# Nanobody edits against ribosome-associated translation inhibitor RaiA

Target, RaiA from the Parcubacteria group: MNINIKATNIELTPQIKDYVNEKISCLDRYFNNIIEARVEIGVDSKHHQKGEIFFCEANIKVPGKILRIRKGAKKLLKAIDKTKDHGKVVLRRHKEKIQGRPSKENQKAEERMEEIENEE

Starting nanobody, numbered sequentially along the chain: QVQLQESGGGLVQAGGSLRLSCAASGSASIAVQMDWDRQAPGKQRELVATILGNVGRIYADSVKGRFTISRDNAKNTVYLQMNSLKPEDTAVYYCNAHVLTSTGRYGDYWGQGTQVTVSS

This is the structural model for those sequences.
């Protein structure tokens, strides 16, 4: 997939760029037809929330839809990790939706896996 | 393993200056994010300044224009230049490093802190 990175209120260093590319490119494992990912990382300097001043937002373009994930954290790399982890969940759900709904047992298993990941 | 050593704290009169240093040693990893936090007695720890890479600098509103964070990659050291100090700046200052290891995992490391006392 094509990965486009925008930095807001921070400078995009090579180390950060490489980390975003590495983490977001892993999403190809969960959905075959990702067209592009537009990733924004940075700080919302006007509305600092206690403990979550860094954000990562991914707008993942797939055929017919854009899937948006946004996560905040105290550390930029953690925000990127959280966005990749949730992107995997969102892409898996979308794949299920376009290929037809699996059996109710499969849907329950996926929901329980998501609950476990979110509790972490 | 990364170890952080803060230095440069002390007693200074209001209006004075101090420069804090935080030297990282141990693993050959390069810190992606370096923070200075502070904690005054009876108060919550607060972010003072962050540097992402070499140039992405973020400051708490209370220190903007007075404090400057910088780093020297050759020495693996981050600095906090504190000018126009006020009694409100009295706190223990902590260095925090977010380091990407060679295995693609990251570590979050803290120094033991250095006391800054600003007398009126």

All structures and binding effects here are model predictions, so experiments might tell a different story.

## Step 1: Q33D + D35Q

Q33D + D35Q lowered predicted affinity, and the starting nanobody remained the template. In its CDR1, Gln33 lay against target Phe54 and Lys75 and hydrogen-bonded to the Leu76 backbone, while Asp35 formed a salt bridge with Lys75. The variant could not be placed reliably, but moving the charge and shortening residue 33 plausibly disturbed both interactions.

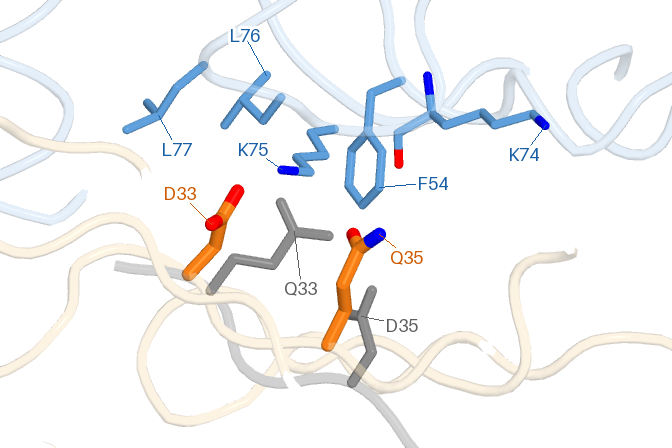
Q33D + D35Q near target Phe54, Lys75 and Leu76, with old side chains gray, new ones orange and target residues blue. In every panel, a dashed line is a polar contact in that particular model; the discussion ignores those that don't recur across predictions.

## Step 2: Q33L + D35L

With Q33L + D35L the nanobody was less likely to bind, by the model, and the pair was dropped. Its pose was uncertain, though leucine side chains can supply neither the hydrogen bond to target Leu76 nor the charge facing Lys75.

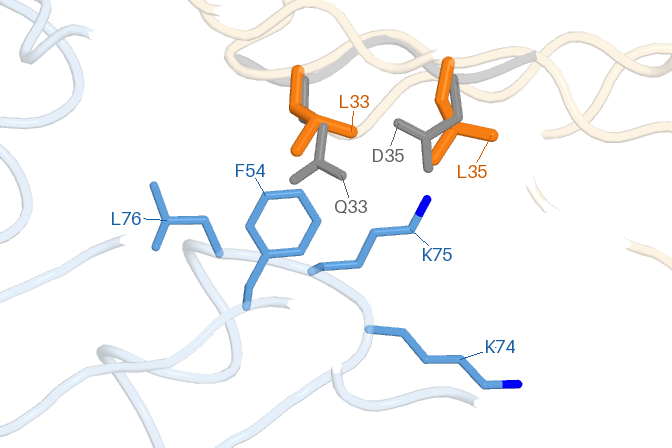
Q33L + D35L, laid onto the earlier design's pose, near target Phe54, Lys75 and Leu76.

## Step 3: Q33D + G104Q

Q33D + G104Q brought a predicted loss and was discarded. Gly104 in CDR3 had only grazed target Lys23, and no dependable pose emerged for the variant. Since binder Asp35 was intact this time, suspicion fell on replacing the well-connected Gln33, although Gln104 may have contributed.

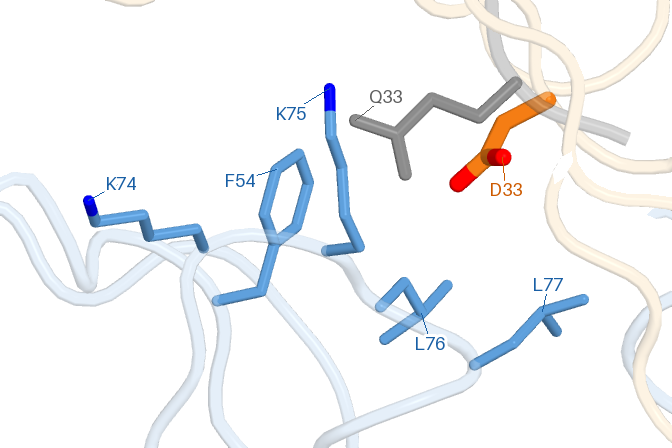
Q33D near target Phe54, Lys75 and Leu76.

## Step 4: I58V + Y106R

I58V + Y106R raised predicted affinity and became the template. In CDR3, Tyr106 had touched target Tyr19 and Lys78 and hydrogen-bonded to Asp81. Arg106 kept those neighbors, added Leu77 and formed a salt bridge with Asp81, its long stem and charged tip apparently suiting this mixed surface.

In CDR2, Val58 retained target Val43 but traded Phe54 for Ile53. Binder Gln33 also gained a hydrogen bond to the target's Lys74 backbone, and binder Leu100 reached Gln15. Neither edit could be credited alone.

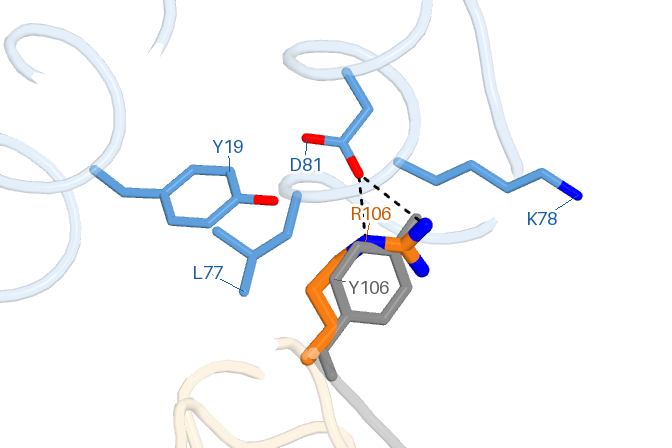
Y106R among target Tyr19, Leu77, Lys78 and Asp81.

## Step 5: L52W + N96I

L52W + N96I was predicted to destabilize the complex severely and was set aside. Leu52 in CDR2 had nestled among target Ile10, Phe54 and Leu76, and Asn96 in CDR3 had hydrogen-bonded to Lys75. Without a trustworthy pose, I could only infer that tryptophan crowded the hydrophobic patch, that isoleucine deprived the lysine of a partner, or both.

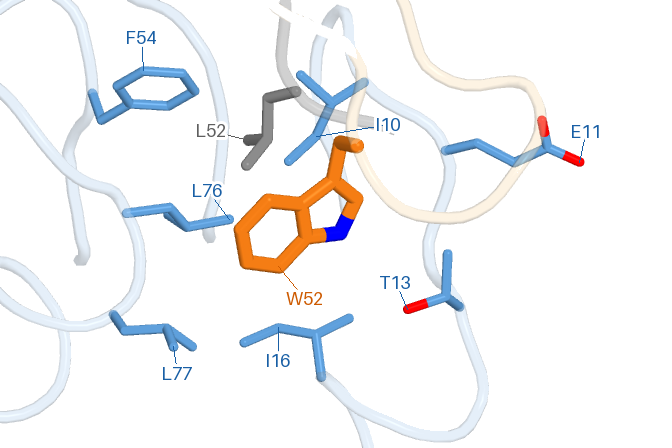
L52W near target Ile10, Ile16, Phe54 and Leu76.

## Step 6: Q33I + R106V

Q33I + R106V left predicted affinity about the same, so the template stood. The pose shifted: Ile33 gave up the backbone hydrogen bonds and settled against target Ile16 and Leu77, while Val106 kept only Tyr19 and Leu77. Binder Val32, Leu52 and His98 each lost a contact, but framework Asp37 paired with target Lys75 and binder Val58 reached Phe54, which perhaps compensated.

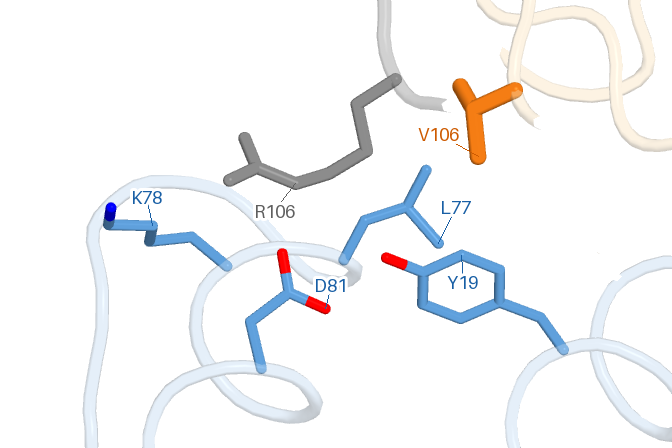
R106V near target Tyr19, Leu77, Lys78 and Asp81.

## Step 7: Q33E

Q33E alone produced a predicted loss and was not kept. In a shifted pose, Glu33 hydrogen-bonded to the backbone of target Leu76 and Leu77 but left Phe54 and Lys74. Binder Asp37 paired with target Lys75, while binder Leu100 lost Gln15 and Leu77. Glutamate matches glutamine in size, so its charge or missing amide donor was the likely problem.

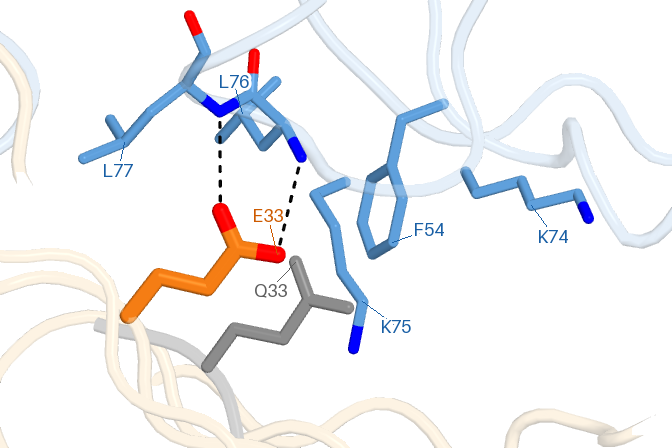
Q33E beside target Phe54 and Lys74 through Leu77.

## Step 8: L52Y + V55A

Predicted affinity was lower with L52Y + V55A, leaving the template unchanged. Tyr52 kept target Ile10 and Phe54, reached Val43 and hydrogen-bonded to the Asn9 backbone, but lost Leu76. Nearby, Ala55 gave up valine's contact with target Glu11, while binder Ile30 picked up Gln15. As with tryptophan, an aromatic ring may have fitted less well than leucine, though neither was tested alone.

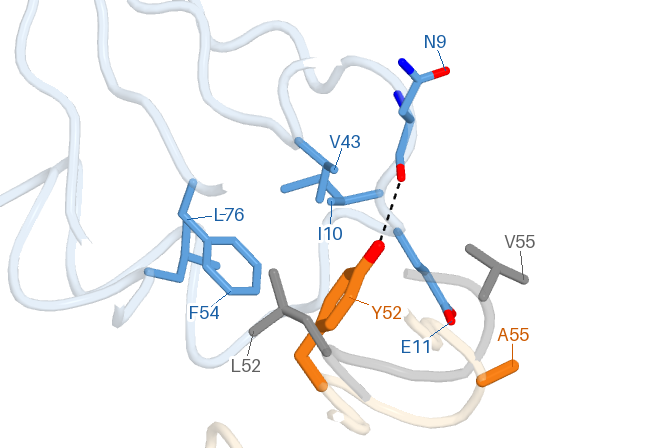
L52Y + V55A near target Asn9, Ile10, Glu11, Phe54 and Leu76.

## Step 9: V32I + R106Y

V32I + R106Y made binding less likely, by the model, and was rejected. In CDR1, Ile32 kept target Leu77 but exchanged Ile16 for Gln15. The restored Tyr106 touched only Leu77, losing Tyr19, Lys78 and Asp81, and binder Leu100 came away from Gln15 and Leu77. Either edit could have loosened the fit against these target helices.

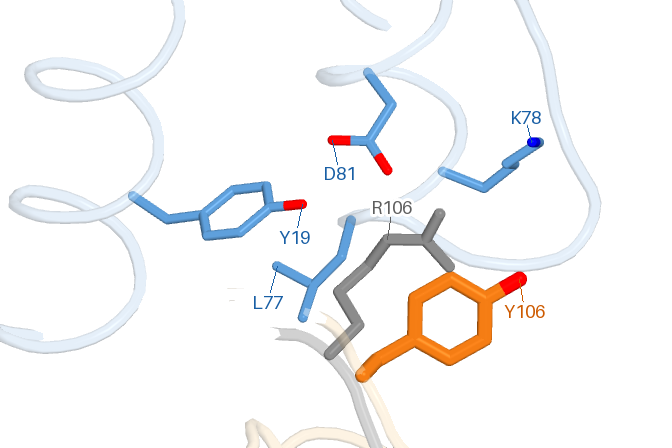
R106Y near target Tyr19, Leu77, Lys78 and Asp81.

## Step 10: G56A + G104P

G56A + G104P gave a predicted gain and was adopted as the template. The glycines had merely brushed target Asn9 and Tyr19, respectively. Now Ala56 in CDR2 rested on Ile10 and Pro104 in CDR3 on Lys23. Binder Thr103 gained target Glu22, although binder Arg106 lost Tyr19. Replacing glycines adds nonpolar surface and restricts loop motion, and either effect may have helped.

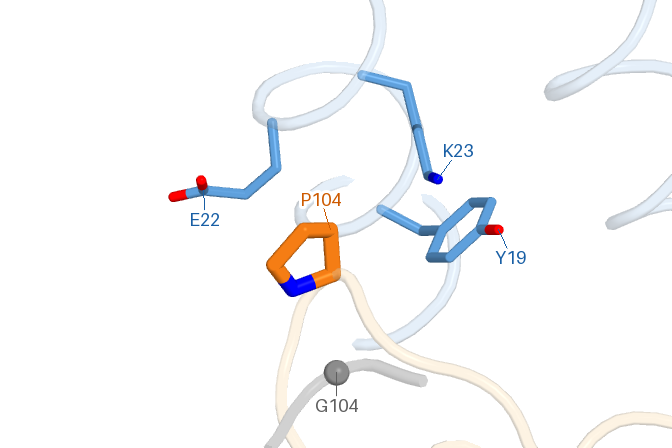
G104P beside target Tyr19, Glu22 and Lys23.

## Step 11: T103N + R106N

T103N + R106N was predicted to destabilize the complex and went no further. Thr103 had touched target Glu22, and Arg106 had engaged Leu77, Lys78 and Asp81. Neither asparagine held a lasting contact, and binder Pro104 left target Lys23. These short polar side chains apparently could not keep this stretch of CDR3 seated.

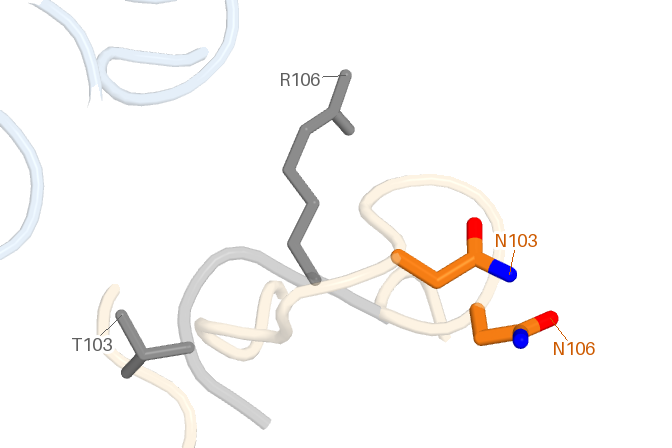
T103N + R106N, with the old binder laid onto the new pose and no target residue near enough to draw.

## Step 12: H98D

H98D by itself yielded a large predicted gain and became the template. Asp98 in CDR3 touched target Lys75 and Leu77, just as histidine had, while binder Val58 lost Val43 and binder Thr103 lost Glu22. The contacts therefore did not explain the result. My inference was that negative charge suited the lysine-rich surroundings of target Lys75, even though Asp98 showed no salt bridge.

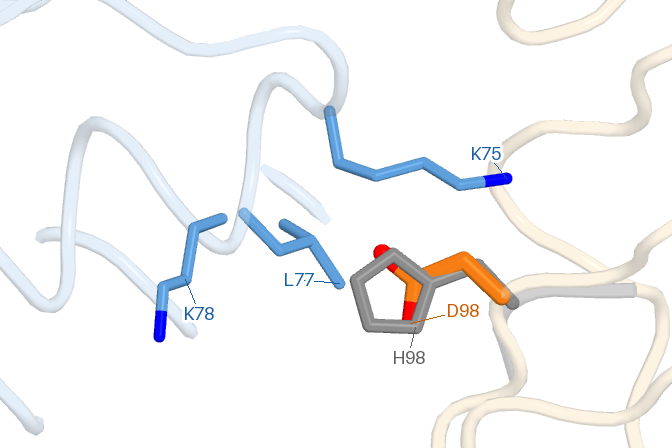
H98D beside target Lys75, Leu77 and Lys78.

## Step 13: G53V + T103S

Predicted affinity fell with G53V + T103S, so neither edit was retained. In CDR2, Gly53 had made no stable contact, and valine only skimmed target Thr13 and Gln15. Ser103 lost the contact threonine had by then made with Asp18. Binder Leu52, Ala56 and Pro104 lost target Ile16, Ile10 and Glu22, respectively, which seemingly outweighed a new salt bridge from binder Arg105 to Glu22.

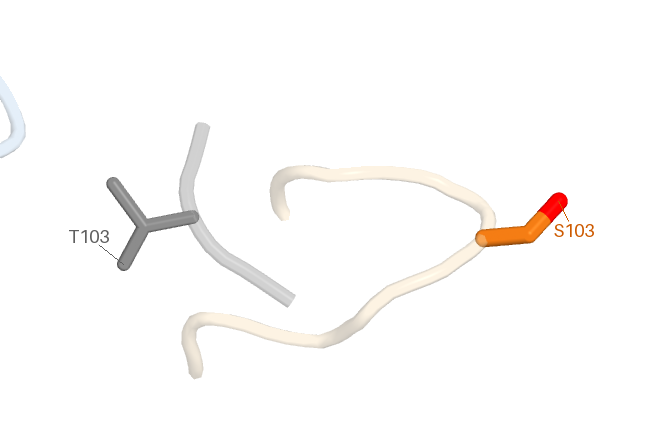
T103S, with the old binder laid onto the new pose and no target residue within drawing range.

## Step 14: D108E

D108E was essentially neutral for predicted affinity and was not carried forward. Both acids at this CDR3 position only glanced off target Lys75, so the extra length apparently bought nothing.

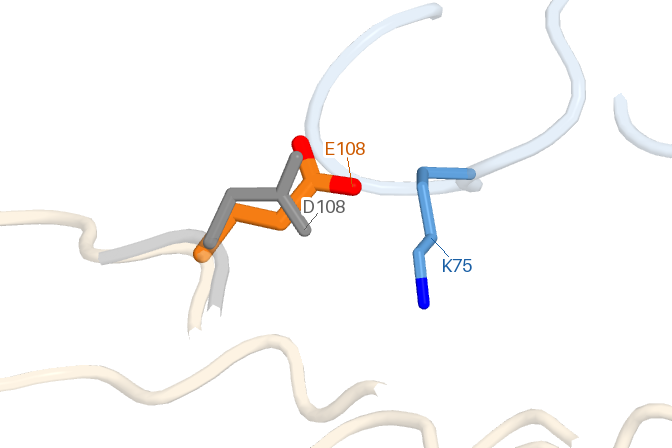
D108E near target Lys75.

## Step 15: G53V + V99Y

G53V + V99Y caused a large predicted loss, and the template stayed. Val53 just reached target Thr13, and CDR3 residue 99 made no persistent contact as valine or tyrosine. Binder Asn54 gained packing and a backbone hydrogen bond at target Glu11, but binder Leu52 again lost Ile16. Valine may have distorted CDR2 in both steps, though the contacts did not account for so steep a drop.

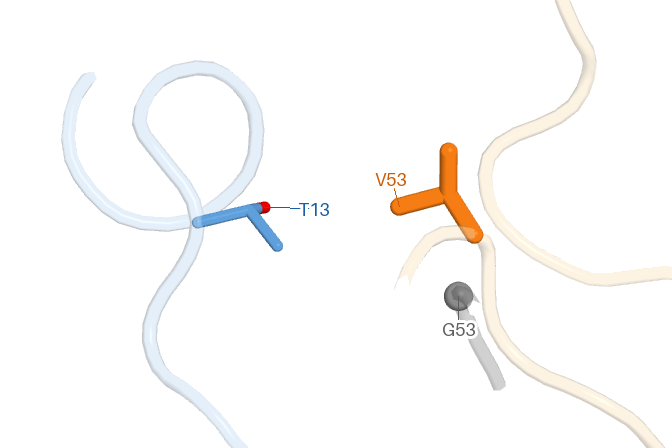
G53V near target Thr13.

## Step 16: L100I + D108Q

By the model, L100I + D108Q was about as likely to bind as the template, which was retained. Ile100 kept target Gln15 and Tyr19 but lost Leu77, and Gln108 left Lys75. Binder Arg106 lost its salt bridge to target Asp81, binder Leu47 left Ile53 and binder Pro104 left Glu22. A salt bridge from binder Arg105 to Glu22 may have offset this.

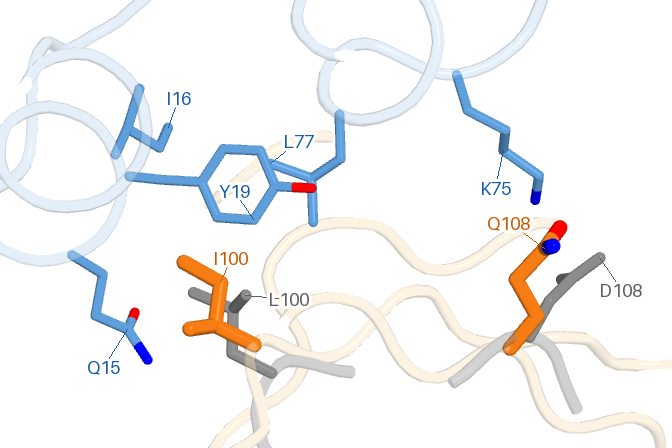
L100I + D108Q near target Gln15, Tyr19, Lys75 and Leu77.

## Step 17: D98E + R106L

D98E + R106L made no appreciable difference to predicted affinity and was not adopted. Glu98 kept its charge beside target Lys75 but lost Leu77. Leu106 preserved arginine's packing on Tyr19, Leu77 and Lys78 without the Asp81 salt bridge, suggesting that bridge was dispensable. Elsewhere, binder Val55, Val58 and Arg105 gained contacts while Val32 and Pro104 lost some.

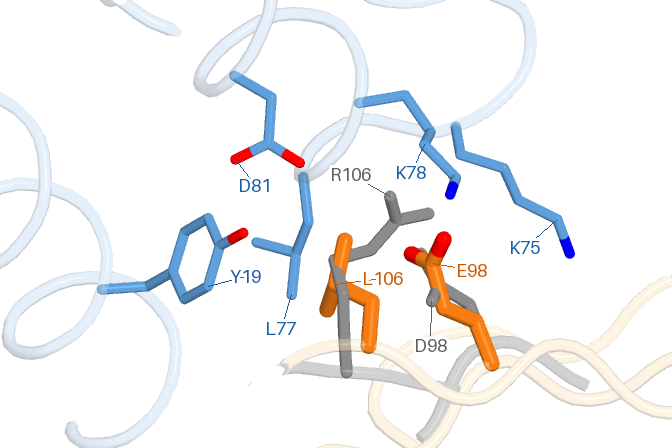
D98E + R106L near target Tyr19, Lys75, Leu77, Lys78 and Asp81.

## The best design and what RaiA favors

The best design came from step 12 and carried G56A + I58V + H98D + G104P + Y106R. Its interface was modelled with confidence, and its predicted affinity was far higher than at the start.

Its sequence: QVQLQESGGGLVQAGGSLRLSCAASGSASIAVQMDWDRQAPGKQRELVATILGNVARVYADSVKGRFTISRDNAKNTVYLQMNSLKPEDTAVYYCNADVLTSTPRRGDYWGQGTQVTVSS

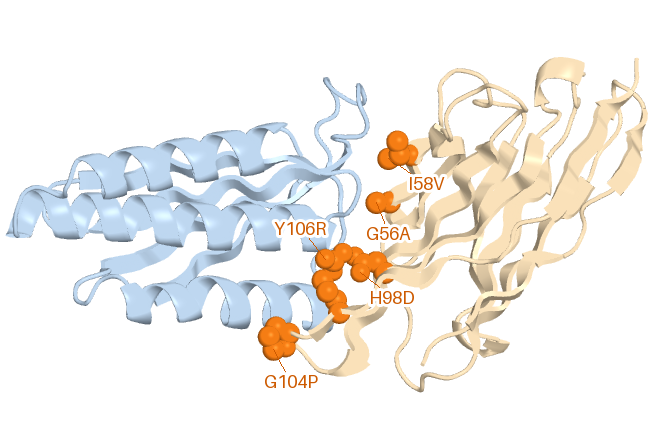
The whole complex, with the target pale blue, the binder pale orange and side chains that differ from the start as orange spheres.

The predictions favored acidic and polar partners around target Lys74 and Lys75: binder Asp35 and Asp37 for salt bridges, Asn96 for a hydrogen bond, and an acid at 98, the only isolated improvement. Position 33 was best left as glutamine, bonding to the target backbone, although isoleucine was tolerated in a shifted pose.

The hydrophobic surface of target Ile10, Ile16, Ile53, Phe54, Leu76 and Leu77 was served by modest aliphatic side chains at binder 32, 47, 52, 56 and 58. Along the target helices, the preferred CDR3 had leucine or isoleucine at 100, threonine at 103, proline at 104, and arginine or an aliphatic residue at 106.

The predictions argued against an acid at binder 33. Less certainly, because those edits came in pairs, they also disfavored removing Asp35 or Asn96, aromatics at 52 or 99, valine at 53, and asparagine or tyrosine at 106.